# Fitting a nanobody to a DUF1569 domain-containing protein

A surface that mixes greasy and charged side chains poses a double problem: a binder must cover the nonpolar patches closely without stranding charges away from water. The target here, a DUF1569 domain-containing protein from Bacteroidota, offered such a site, with methionines and aromatic rings on its helices and loops, close to charged residues. Every structure and outcome below came from computation, and none has been checked by experiment.

Target sequence: MESLFDPKGTQDIIERINKLQPTALSQWGKMTVGQMLEHCQGPLKVAFGEIQIKRGLMGLLFGKMAKKTLVSRRPFDHNLPTTKEFIVKHEPEFEKAKAELINSIARFSKGPSTIKNLKHPFFGHMTEKEWDTAQWKHLDHHLRQFGV

Starting nanobody: EVQLLESGGGLVQAGDSLRLSCAASGRTSTILAMGWFRQAPGKEREFVAAINWIDGGTYYADSVKGRFTISRDNAKNTVYLQMNSLKPEDTAIYYCAALVETVGLGTPDDNGFNYWGQGTQVTVSS

Structure prediction before any mutation:
């Protein structure tokens, strides 16, 4: 199930994370597996209100259109850019980053009440389902990046 | 990745016209919008014009509205800025920018765009 608000969907994502090895190599891009595990925590922290994203004029002009591509059924292209707040420049300890990501996913999976503010600074208002879709899709993308 | 290459800058006199071009290359299928910013010496970079790559809608800063026109050629992945009735205060480095699809729930850079050209100088003498 392509949802983190569904217990099966959450279980499937966590099982894929548990298949990762510290030595896993990316199929595209330059991140290490440890960096990917920490990187994936960023969008969850945005939902929890733990990372603040700045508003911009271009969100007002193009945010709704960008949201449509974000939450569409189409997988993300490879090597798309990410925001500076999610870039990991150091080498995380693998087991710690893995445990933190799993804990963050488990927290989000408790349901829509874990989302502090439905209005995203750039994408504008997002429904609970759209937040769920974006989070699942991002995790799926990076798990595929590492072959799981 | 997307690469942007501006052309068409130069030295002109007040009242003249100039046309800037910006060709996008690379993974251009991910482009959602293109636009132009400018930066005069000692000033912060400012928005000039943008075009929605999907529906063609255009947007302009108040300072250039009525004088500048943004347009596109989707077949060439090229955006144009027609600058008419140029004034000395239009003197700046003009930067082409592209907004592409982003991964996850982040945002583009502080200006709202992901990729930038190197810039082209426009100088308007009185």
């Amino acid at each position: 199930m392509e949802s983190l608000f569904d217990p099966k969907g959450t279980q499937d994502i966590i099982e894929r994370i548990n298949k990762l090895q510290p030595t896993a190599l990316s199929q595209w891009g330059k991140m290490t597996v440890g960096q990917m595990l920490e990187h994936c925590q960023g969008p969850l922290k945005v939902a929890f209100g733990e990372i603040q994203i700045k508003r911009g004029l271009m969100g007002l002009l193009f945010g709704k259109m960008a949201k449509k591509t974000l939450v569409s059924r189409r997988p993300f292209d490879h090597n798309l850019p990410t925001t500076k707040e999610f870039i990991v420049k150091h080498e995380p300890e693998f087991e710690k980053a893995k445990a933190e990501l799993i804990n963050s996913i488990a927290r989000f999976s408790k349901g829509p009440s874990t989302i502090k503010n439905l209005k995203h600074p750039f994408f504008g208002h997002m429904t609970e389902k759209e937040w769920d879709t974006a989070q699942w899709k991002h995790l799926d993308h990076h798990l595929r990046q590492f072959g799981v | 990745e997307v690469q942007l290459l501006e052309s068409g800058g130069g030295l002109v006199q007040a009242g003249d016209s100039l046309r800037l071009s910006c060709a996008a290359s690379g993974r251009t299928s991910t482009i959602l919008a293109m636009g132009w910013f400018r930066q005069a010496p000692g000033k912060e970079r400012e928005f000039v014009a943008a075009i929605n790559w999907i529906d063609g809608g255009t947007y302009y800063a108040d300072s250039v509205k009525g004088r500048f026109t943004i347009s596109r050629d989707n077949a060439k992945n090229t955006v144009y800025l027609q600058m008419n009735s140029l004034k000395p205060e239009d003197t700046a480095i003009y930067y082409c920018a592209a907004l592409v699809e982003t991964v996850g729930l982040g945002t583009p850079d502080d200006n709202g765009f992901n990729y930038w050209g190197q810039g082209t100088q426009v100088t308007v003498s009185s």

Numbering is sequential along each chain, without an antibody scheme. All replacements were made in the nanobody, mostly in its binding loops, CDR1 to CDR3.

## p.Asn111Asp

Asn111, in CDR3, only grazed target Met58. The mutant scored far below the starting design and could not be placed reliably on the target. An added negative charge beside the binder's own Asp110 may have unsettled the loop.

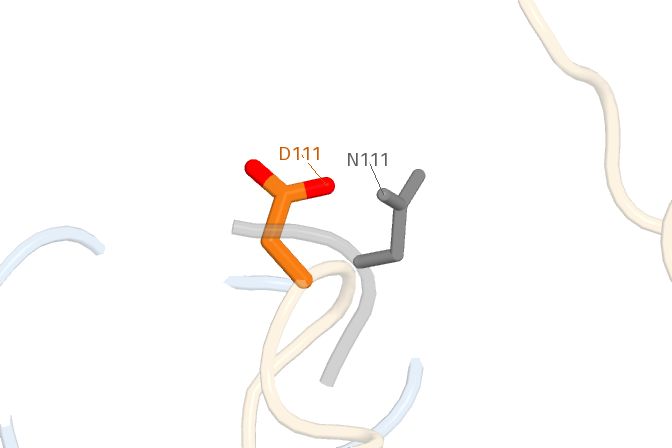
p.Asn111Asp overlaid on the earlier pose, with old side chains gray, new ones orange and target residues blue, though none is near enough to appear here. In every panel, a dashed line is a polar contact in that particular model; the discussion ignores those that don't recur across predictions.

## p.Thr102Val, p.Val103Ile and p.Thr107Ser

In CDR3, Thr102 brushed target Leu70, Phe76, Pro81 and Phe123, while Val103 rested on target Phe76 and Leu80. Thr107 met target Ile53 and Phe122, and its backbone hydrogen-bonded to target Thr83.

Predicted to bind better, this mutant became the best design so far. Val102 settled against target Phe123, Ile103 additionally reached target His138 and His141, and Ser107 gave up only Ile53. Binder Arg27 lost a hydrogen bond to the backbone of target His78. Fuller nonpolar packing plausibly helped, although no single replacement can take the credit.

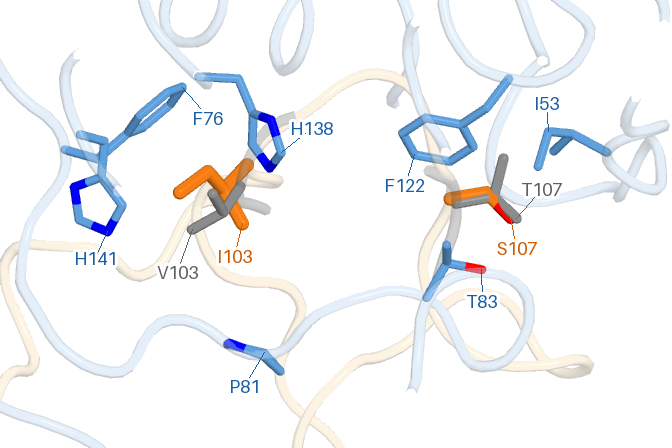
p.Val103Ile and p.Thr107Ser with target Phe76, Thr83, Phe122, His138 and His141.

## p.Ile103Val and p.Gly106Pro

Ile103 lay among target Phe76, Leu80, His138 and His141, and Gly106 skimmed residues including target Thr83 and His120. The pair scored far below the best design so far, with no dependable binding geometry. Since the starting design had accommodated Val103, the likelier culprit was proline, which forbids many backbone angles open to glycine.

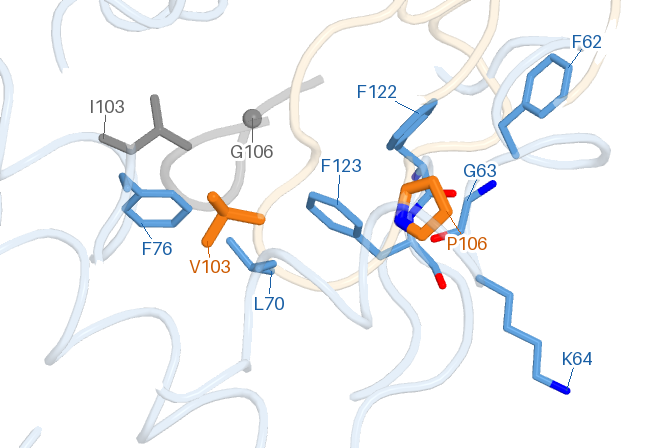
p.Ile103Val and p.Gly106Pro overlaid on the earlier pose, with target Phe76, Phe122 and Phe123.

## p.Arg27Glu, p.Glu101Asp and p.Tyr115Glu

Arg27, in CDR1, lightly touched target Asp77 and His78. In CDR3, Glu101 formed a salt bridge with target Arg74 and lay against Thr69 and Leu80, while Tyr115 covered target Pro81.

Predicted binding was far worse, and the placement was uncertain. The shorter aspartate may have missed Arg74, or the new glutamates may have been unwelcome near acidic Asp77 and nonpolar Pro81.

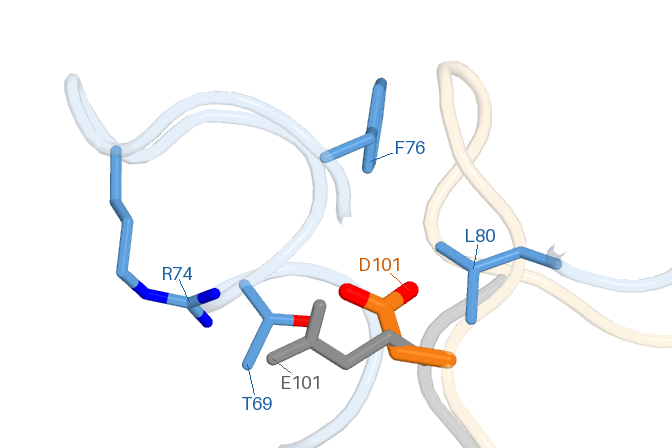
p.Glu101Asp overlaid on the earlier pose, with target Thr69, Arg74, Phe76 and Leu80.

## p.Ile103Ser, p.Gly106Asp and p.Asp110Glu

These CDR3 replacements altered Ile103 beside target Phe76, the lightly touching Gly106, and Asp110, the salt-bridge partner of target Lys84. The mutant scored far below the best design so far and yielded no trustworthy complex. Serine presumably offered too little nonpolar surface, and aspartate may have crowded the glycine's place.

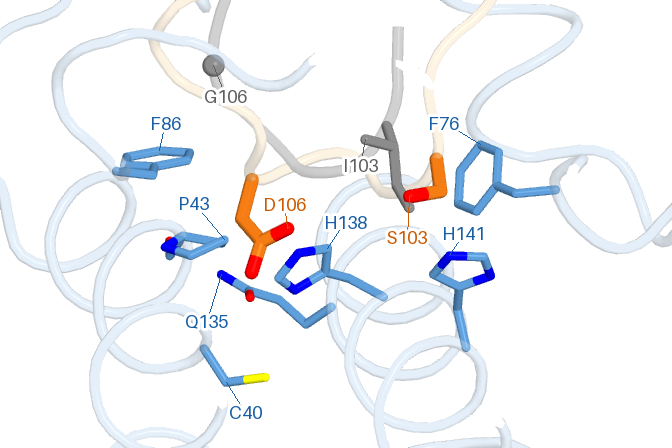
p.Ile103Ser and p.Gly106Asp overlaid on the earlier pose, with target Phe76, Phe86, His138 and His141.

## p.Leu99Phe, p.Ile103Phe and p.Tyr115Ser

Leu99, in CDR3, bridged target Phe62 and Phe122. Ile103 met target Phe76, Leu80 and the histidines, and Tyr115 met target Pro81. This combination was predicted to bind far worse, with its position unresolved. The new rings may have overfilled spaces suited to aliphatic chains, while serine could cover little of the proline.

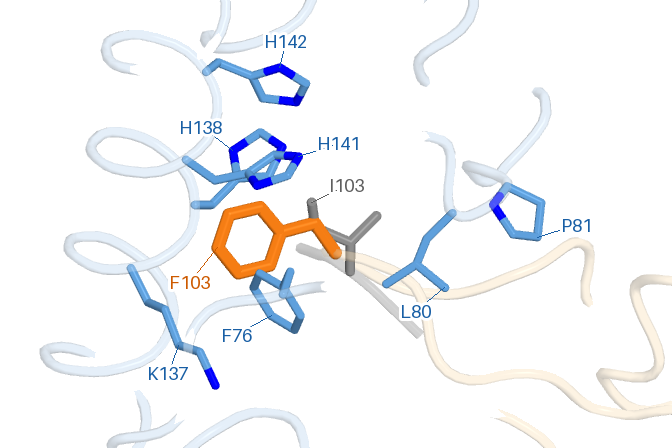
p.Ile103Phe overlaid on the earlier pose, with target Phe76, Leu80, His138 and His141.

## p.Asn114His

Asn114, near the end of CDR3, lay against target Pro81. The mutant scored above the best design so far and took its place. His114 kept that contact, perhaps offering the proline a broader, flatter face. The benefit could also have been indirect, since binder Arg27 gained a salt bridge with target Asp77 and binder Val102 reached target Phe122.

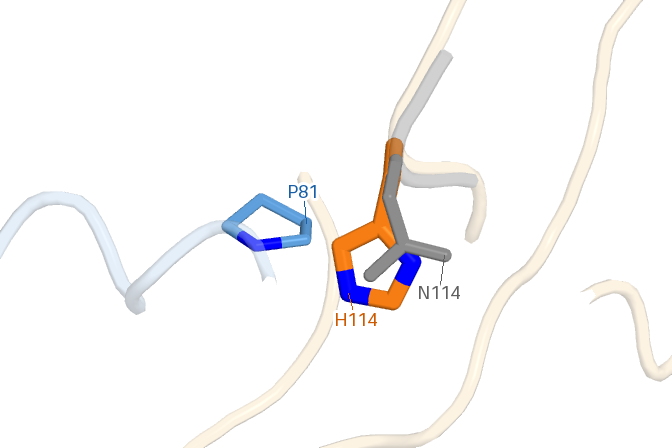
p.Asn114His with target Pro81.

## p.Ile31Arg and p.Ala33Gly

In CDR1, Ile31 had no lasting contact with the target, whereas Ala33 sat against target Phe62. Predicted binding was better, and both replacements were carried forward. Arg31 likewise found no stable partner, Gly33 hardly reached Phe62, and binder Tyr59 lost its hold on that ring. The contacts did not explain the gain.

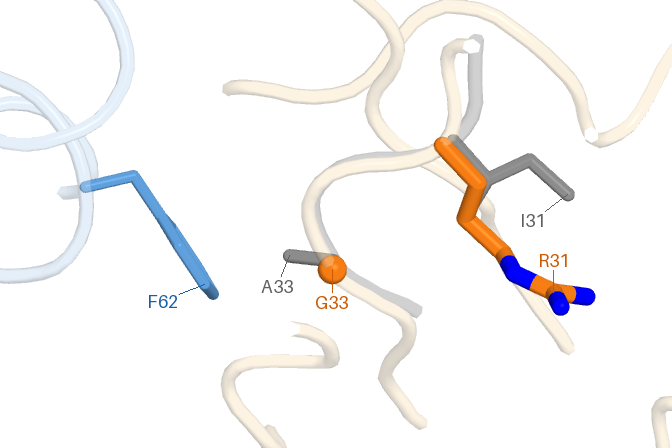
p.Ala33Gly and p.Ile31Arg with target Phe62.

## p.Arg27Gln and p.Ser29Phe

Arg27 now only brushed target Asp77 and His78, and its CDR1 neighbor Ser29 grazed Asp77. The mutant scored below the best design so far. Neither new residue engaged the target steadily, binder Thr30 left Asp77, and binder Glu101 came close to that like charge. Removing the arginine may have left this acidic spot less well compensated.

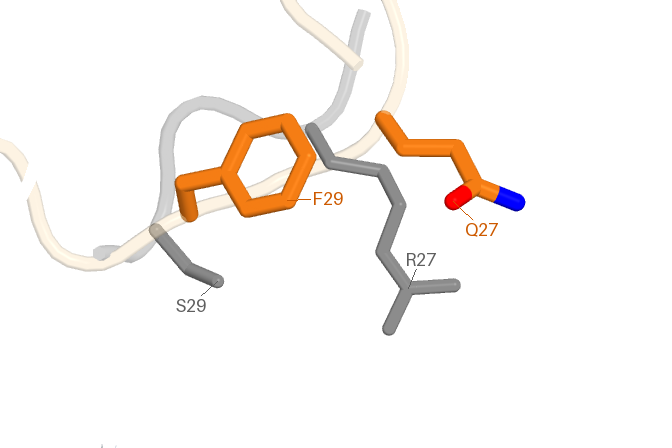
p.Arg27Gln and p.Ser29Phe, with the old binder overlaid on the new pose and no target residue in range.

## p.Ile51Thr and p.Tyr59Pro

In CDR2, Ile51 made slight contact with target Phe62, and Tyr59 leaned on target Leu61. The prediction was for far worse binding. Thr51 remained marginal and Pro59 scarcely met Leu61. Despite some packing gained elsewhere, the proline and the more polar threonine may have disturbed the strands supporting CDR2.

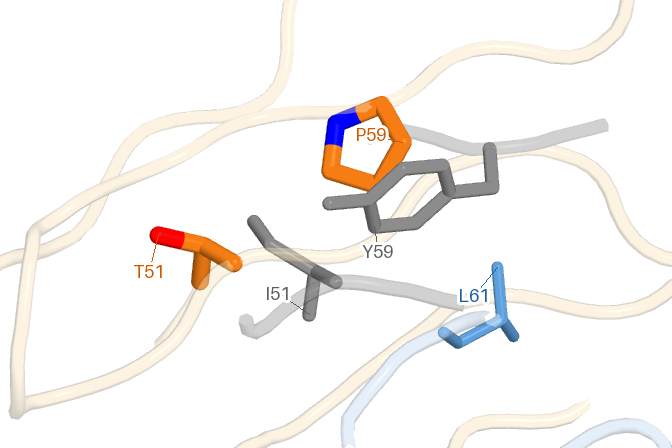
p.Tyr59Pro and p.Ile51Thr with target Leu61.

## p.Thr30Met and p.Leu32Met

Within CDR1, Thr30 contacted target Asp77 and Leu80, and Leu32 contacted target Met65 and Ala66. The double mutant scored below the best design so far. Met30 shifted to target Thr69 and Arg74, while Met32 kept Met65 but traded Ala66 for Thr69. The longer, flexible chains apparently found new partners without matching the original fit.

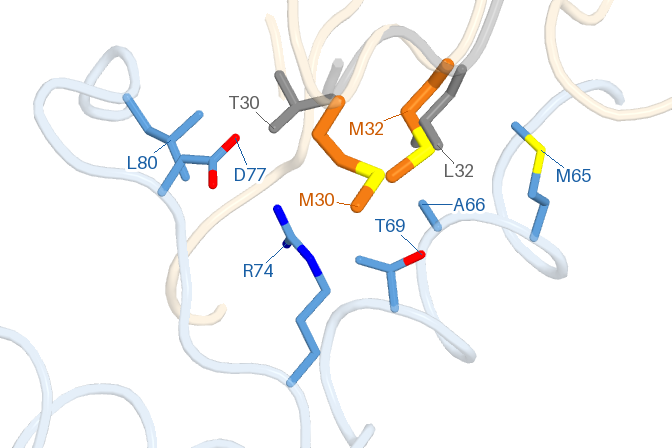
p.Leu32Met and p.Thr30Met with target Met65, Ala66, Thr69, Arg74, Asp77 and Leu80.

## p.Thr30Ala and p.Asn111Asp

Thr30 rested on target Asp77 and Leu80, and Asn111 lay at the fringe of target Met58. This mutant was predicted to bind far worse. Ala30 retained only faint contact, and Asp111 had no consistent partner. The aspartate had been very costly alone in the starting design, so it could account for much of this loss.

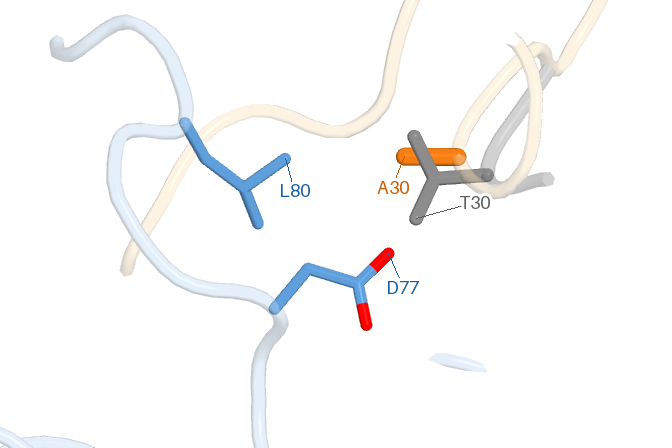
p.Thr30Ala with target Asp77 and Leu80.

## p.Arg27Val, p.Leu105Ile and p.Ser107Phe

Leu105, in CDR3, occupied a pocket of target Pro43, His120, Met126, Trp131, Ala134 and Gln135, with its backbone hydrogen-bonded to His120. Arg27 skimmed target Asp77 and His78, and Ser107 met target Thr83 and Phe122.

The mutant scored far below the best design so far. Ile105 kept the hydrogen bond and gained target Val46 but lost Met126 and Gln135, suggesting that its earlier branching suited the pocket poorly. Phe107 added no partners and Val27 had no steady ones. Binder Thr30 lost its packing, and binder Glu101 again approached target Asp77.

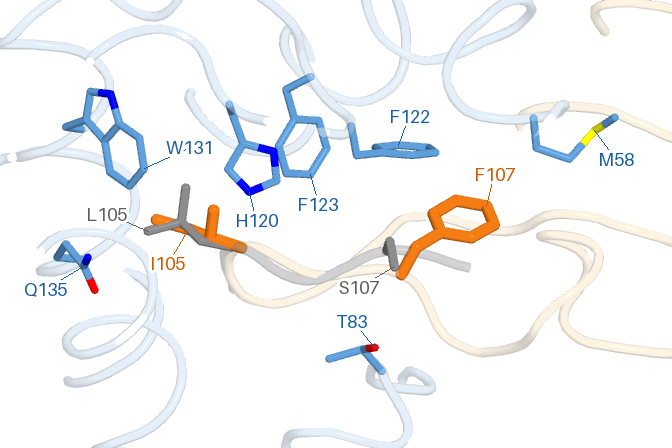
p.Leu105Ile and p.Ser107Phe with target Thr83, His120, Phe122, Trp131 and Gln135.

## p.Leu105Ile and p.Gly112Phe

Leu105 filled the pocket beside target Trp131, while Gly112, also in CDR3, just reached target Met58. Predicted binding was far worse, and no reliable arrangement emerged. Isoleucine was again suspect, but a bulky ring in place of glycine could equally have distorted the loop.

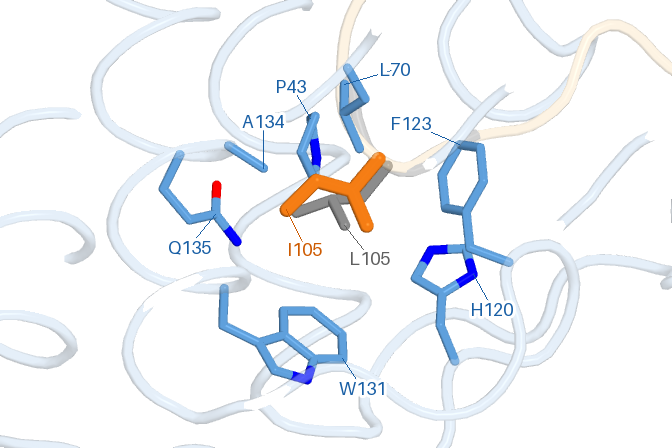
p.Leu105Ile overlaid with target Pro43, His120, Trp131, Ala134 and Gln135.

## p.Ile54Trp, p.Glu101Gln and p.Ile103Val

Ile54, in CDR2, lay on target Met65. Glu101 paired with target Arg74, and Ile103 met target Phe76, Leu80, His138 and His141.

Together the replacements scored far below the best design so far. Trp54 still touched only Met65, and Gln101 lost the salt bridge and target Leu80, keeping Thr69. Val103 preserved the isoleucine's partners, adding target His142 and a backbone hydrogen bond with target Pro81. The missing charge pair was therefore a plausible cause, though CDR2 contacts also rearranged.

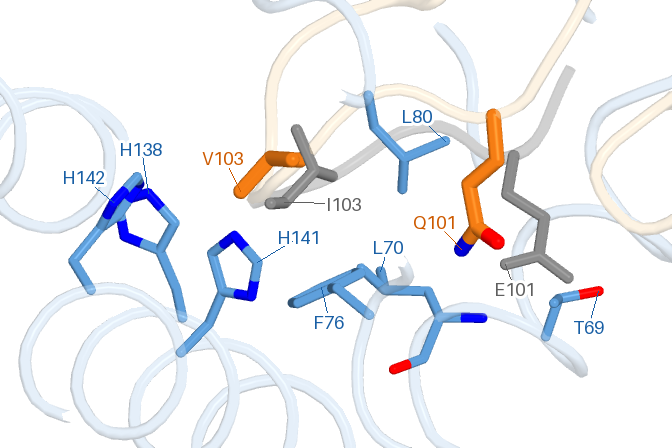
p.Ile103Val and p.Glu101Gln with target Thr69, Phe76, Leu80, His138 and His141.

## p.Leu32Gly and p.Leu99Ser

Leu32 covered target Met65 and Ala66, and Leu99 spanned target Phe62 and Phe122. The mutant was predicted to bind far worse and had no well-defined position. Removing both leucines probably left this greasy patch without a complementary surface.

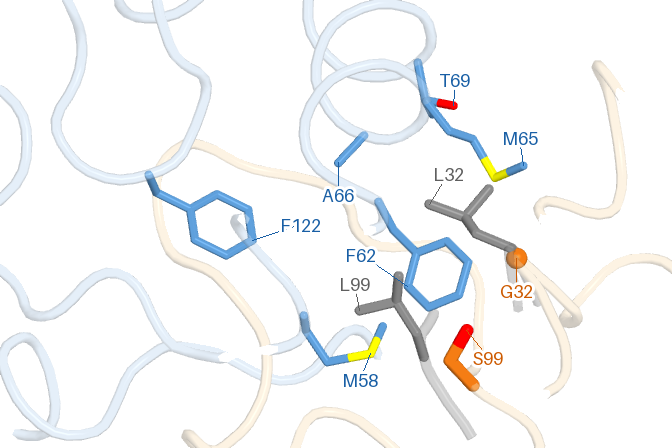
p.Leu32Gly and p.Leu99Ser overlaid on the earlier pose, with target Phe62, Met65, Ala66 and Phe122.

## p.Leu105Phe

Leu105 sat in the pocket framed by target His120, Met126 and Trp131. Phenylalanine there scored far below the best design so far. It kept all the leucine's contacts and added target Leu70 and Phe123, but binder Val102 lost target Phe122 and binder Tyr115 lost target Pro81. The ring may have wedged CDR3 out of position, so that more neighbors did not mean a better fit.

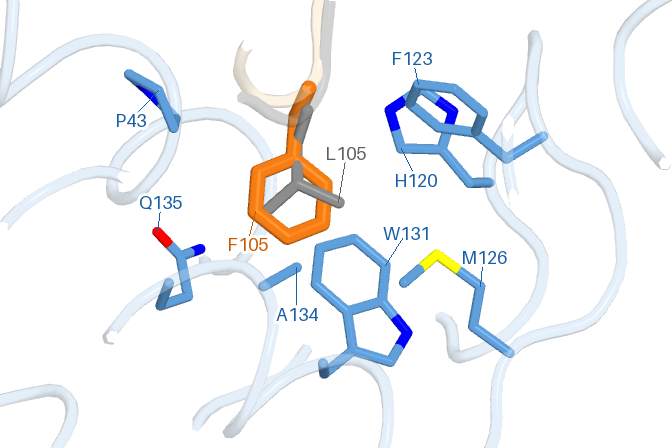
p.Leu105Phe with target Pro43, His120, Phe123, Met126 and Trp131.

## The final design and the target's preferences

The best design overall carried p.Ile31Arg, p.Ala33Gly, p.Thr102Val, p.Val103Ile, p.Thr107Ser and p.Asn114His. It was predicted to bind far better than the starting nanobody, with a confidently modelled interface.

Final nanobody: EVQLLESGGGLVQAGDSLRLSCAASGRTSTRLGMGWFRQAPGKEREFVAAINWIDGGTYYADSVKGRFTISRDNAKNTVYLQMNSLKPEDTAIYYCAALVEVIGLGSPDDNGFHYWGQGTQVTVSS

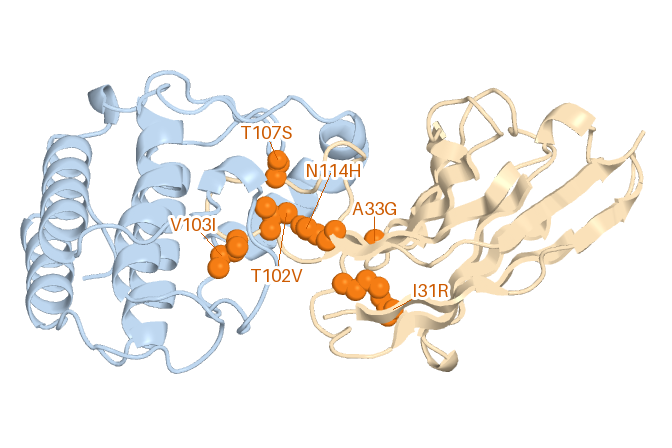
The final complex, with the target pale blue, the binder pale orange and side chains that differ from the start as orange spheres.

The predictions favored a CDR3 lined with medium-sized aliphatic side chains: Leu105 in the target's Trp131 pocket, Leu99 between target Phe62 and Phe122, Val102 against target Phe122 and Phe123, and Ile103 beside target Phe76 and Leu80. Around this core, they favored binder His114 and Tyr115 over target Pro81, with binder Thr30 on the target's Asp77 loop and binder Leu32 and Tyr59 on its Leu61 to Ala66 stretch. Binder Glu101 and Asp110 supplied acidic partners for target Arg74 and Lys84, and the backbone at binder positions 105 and 107 hydrogen-bonded to target His120 and Thr83.

The clearest things to avoid, each tested alone, were phenylalanine at binder position 105 and aspartate at 111. Evidence from combined replacements was weaker, but argued against replacing binder Arg27, Gly106 or Gly112, shortening or neutralizing Glu101, and stripping away the leucines. Overall, the predictions favored closely fitted nonpolar shapes over added bulk, with acidic residues facing the target's positive charges.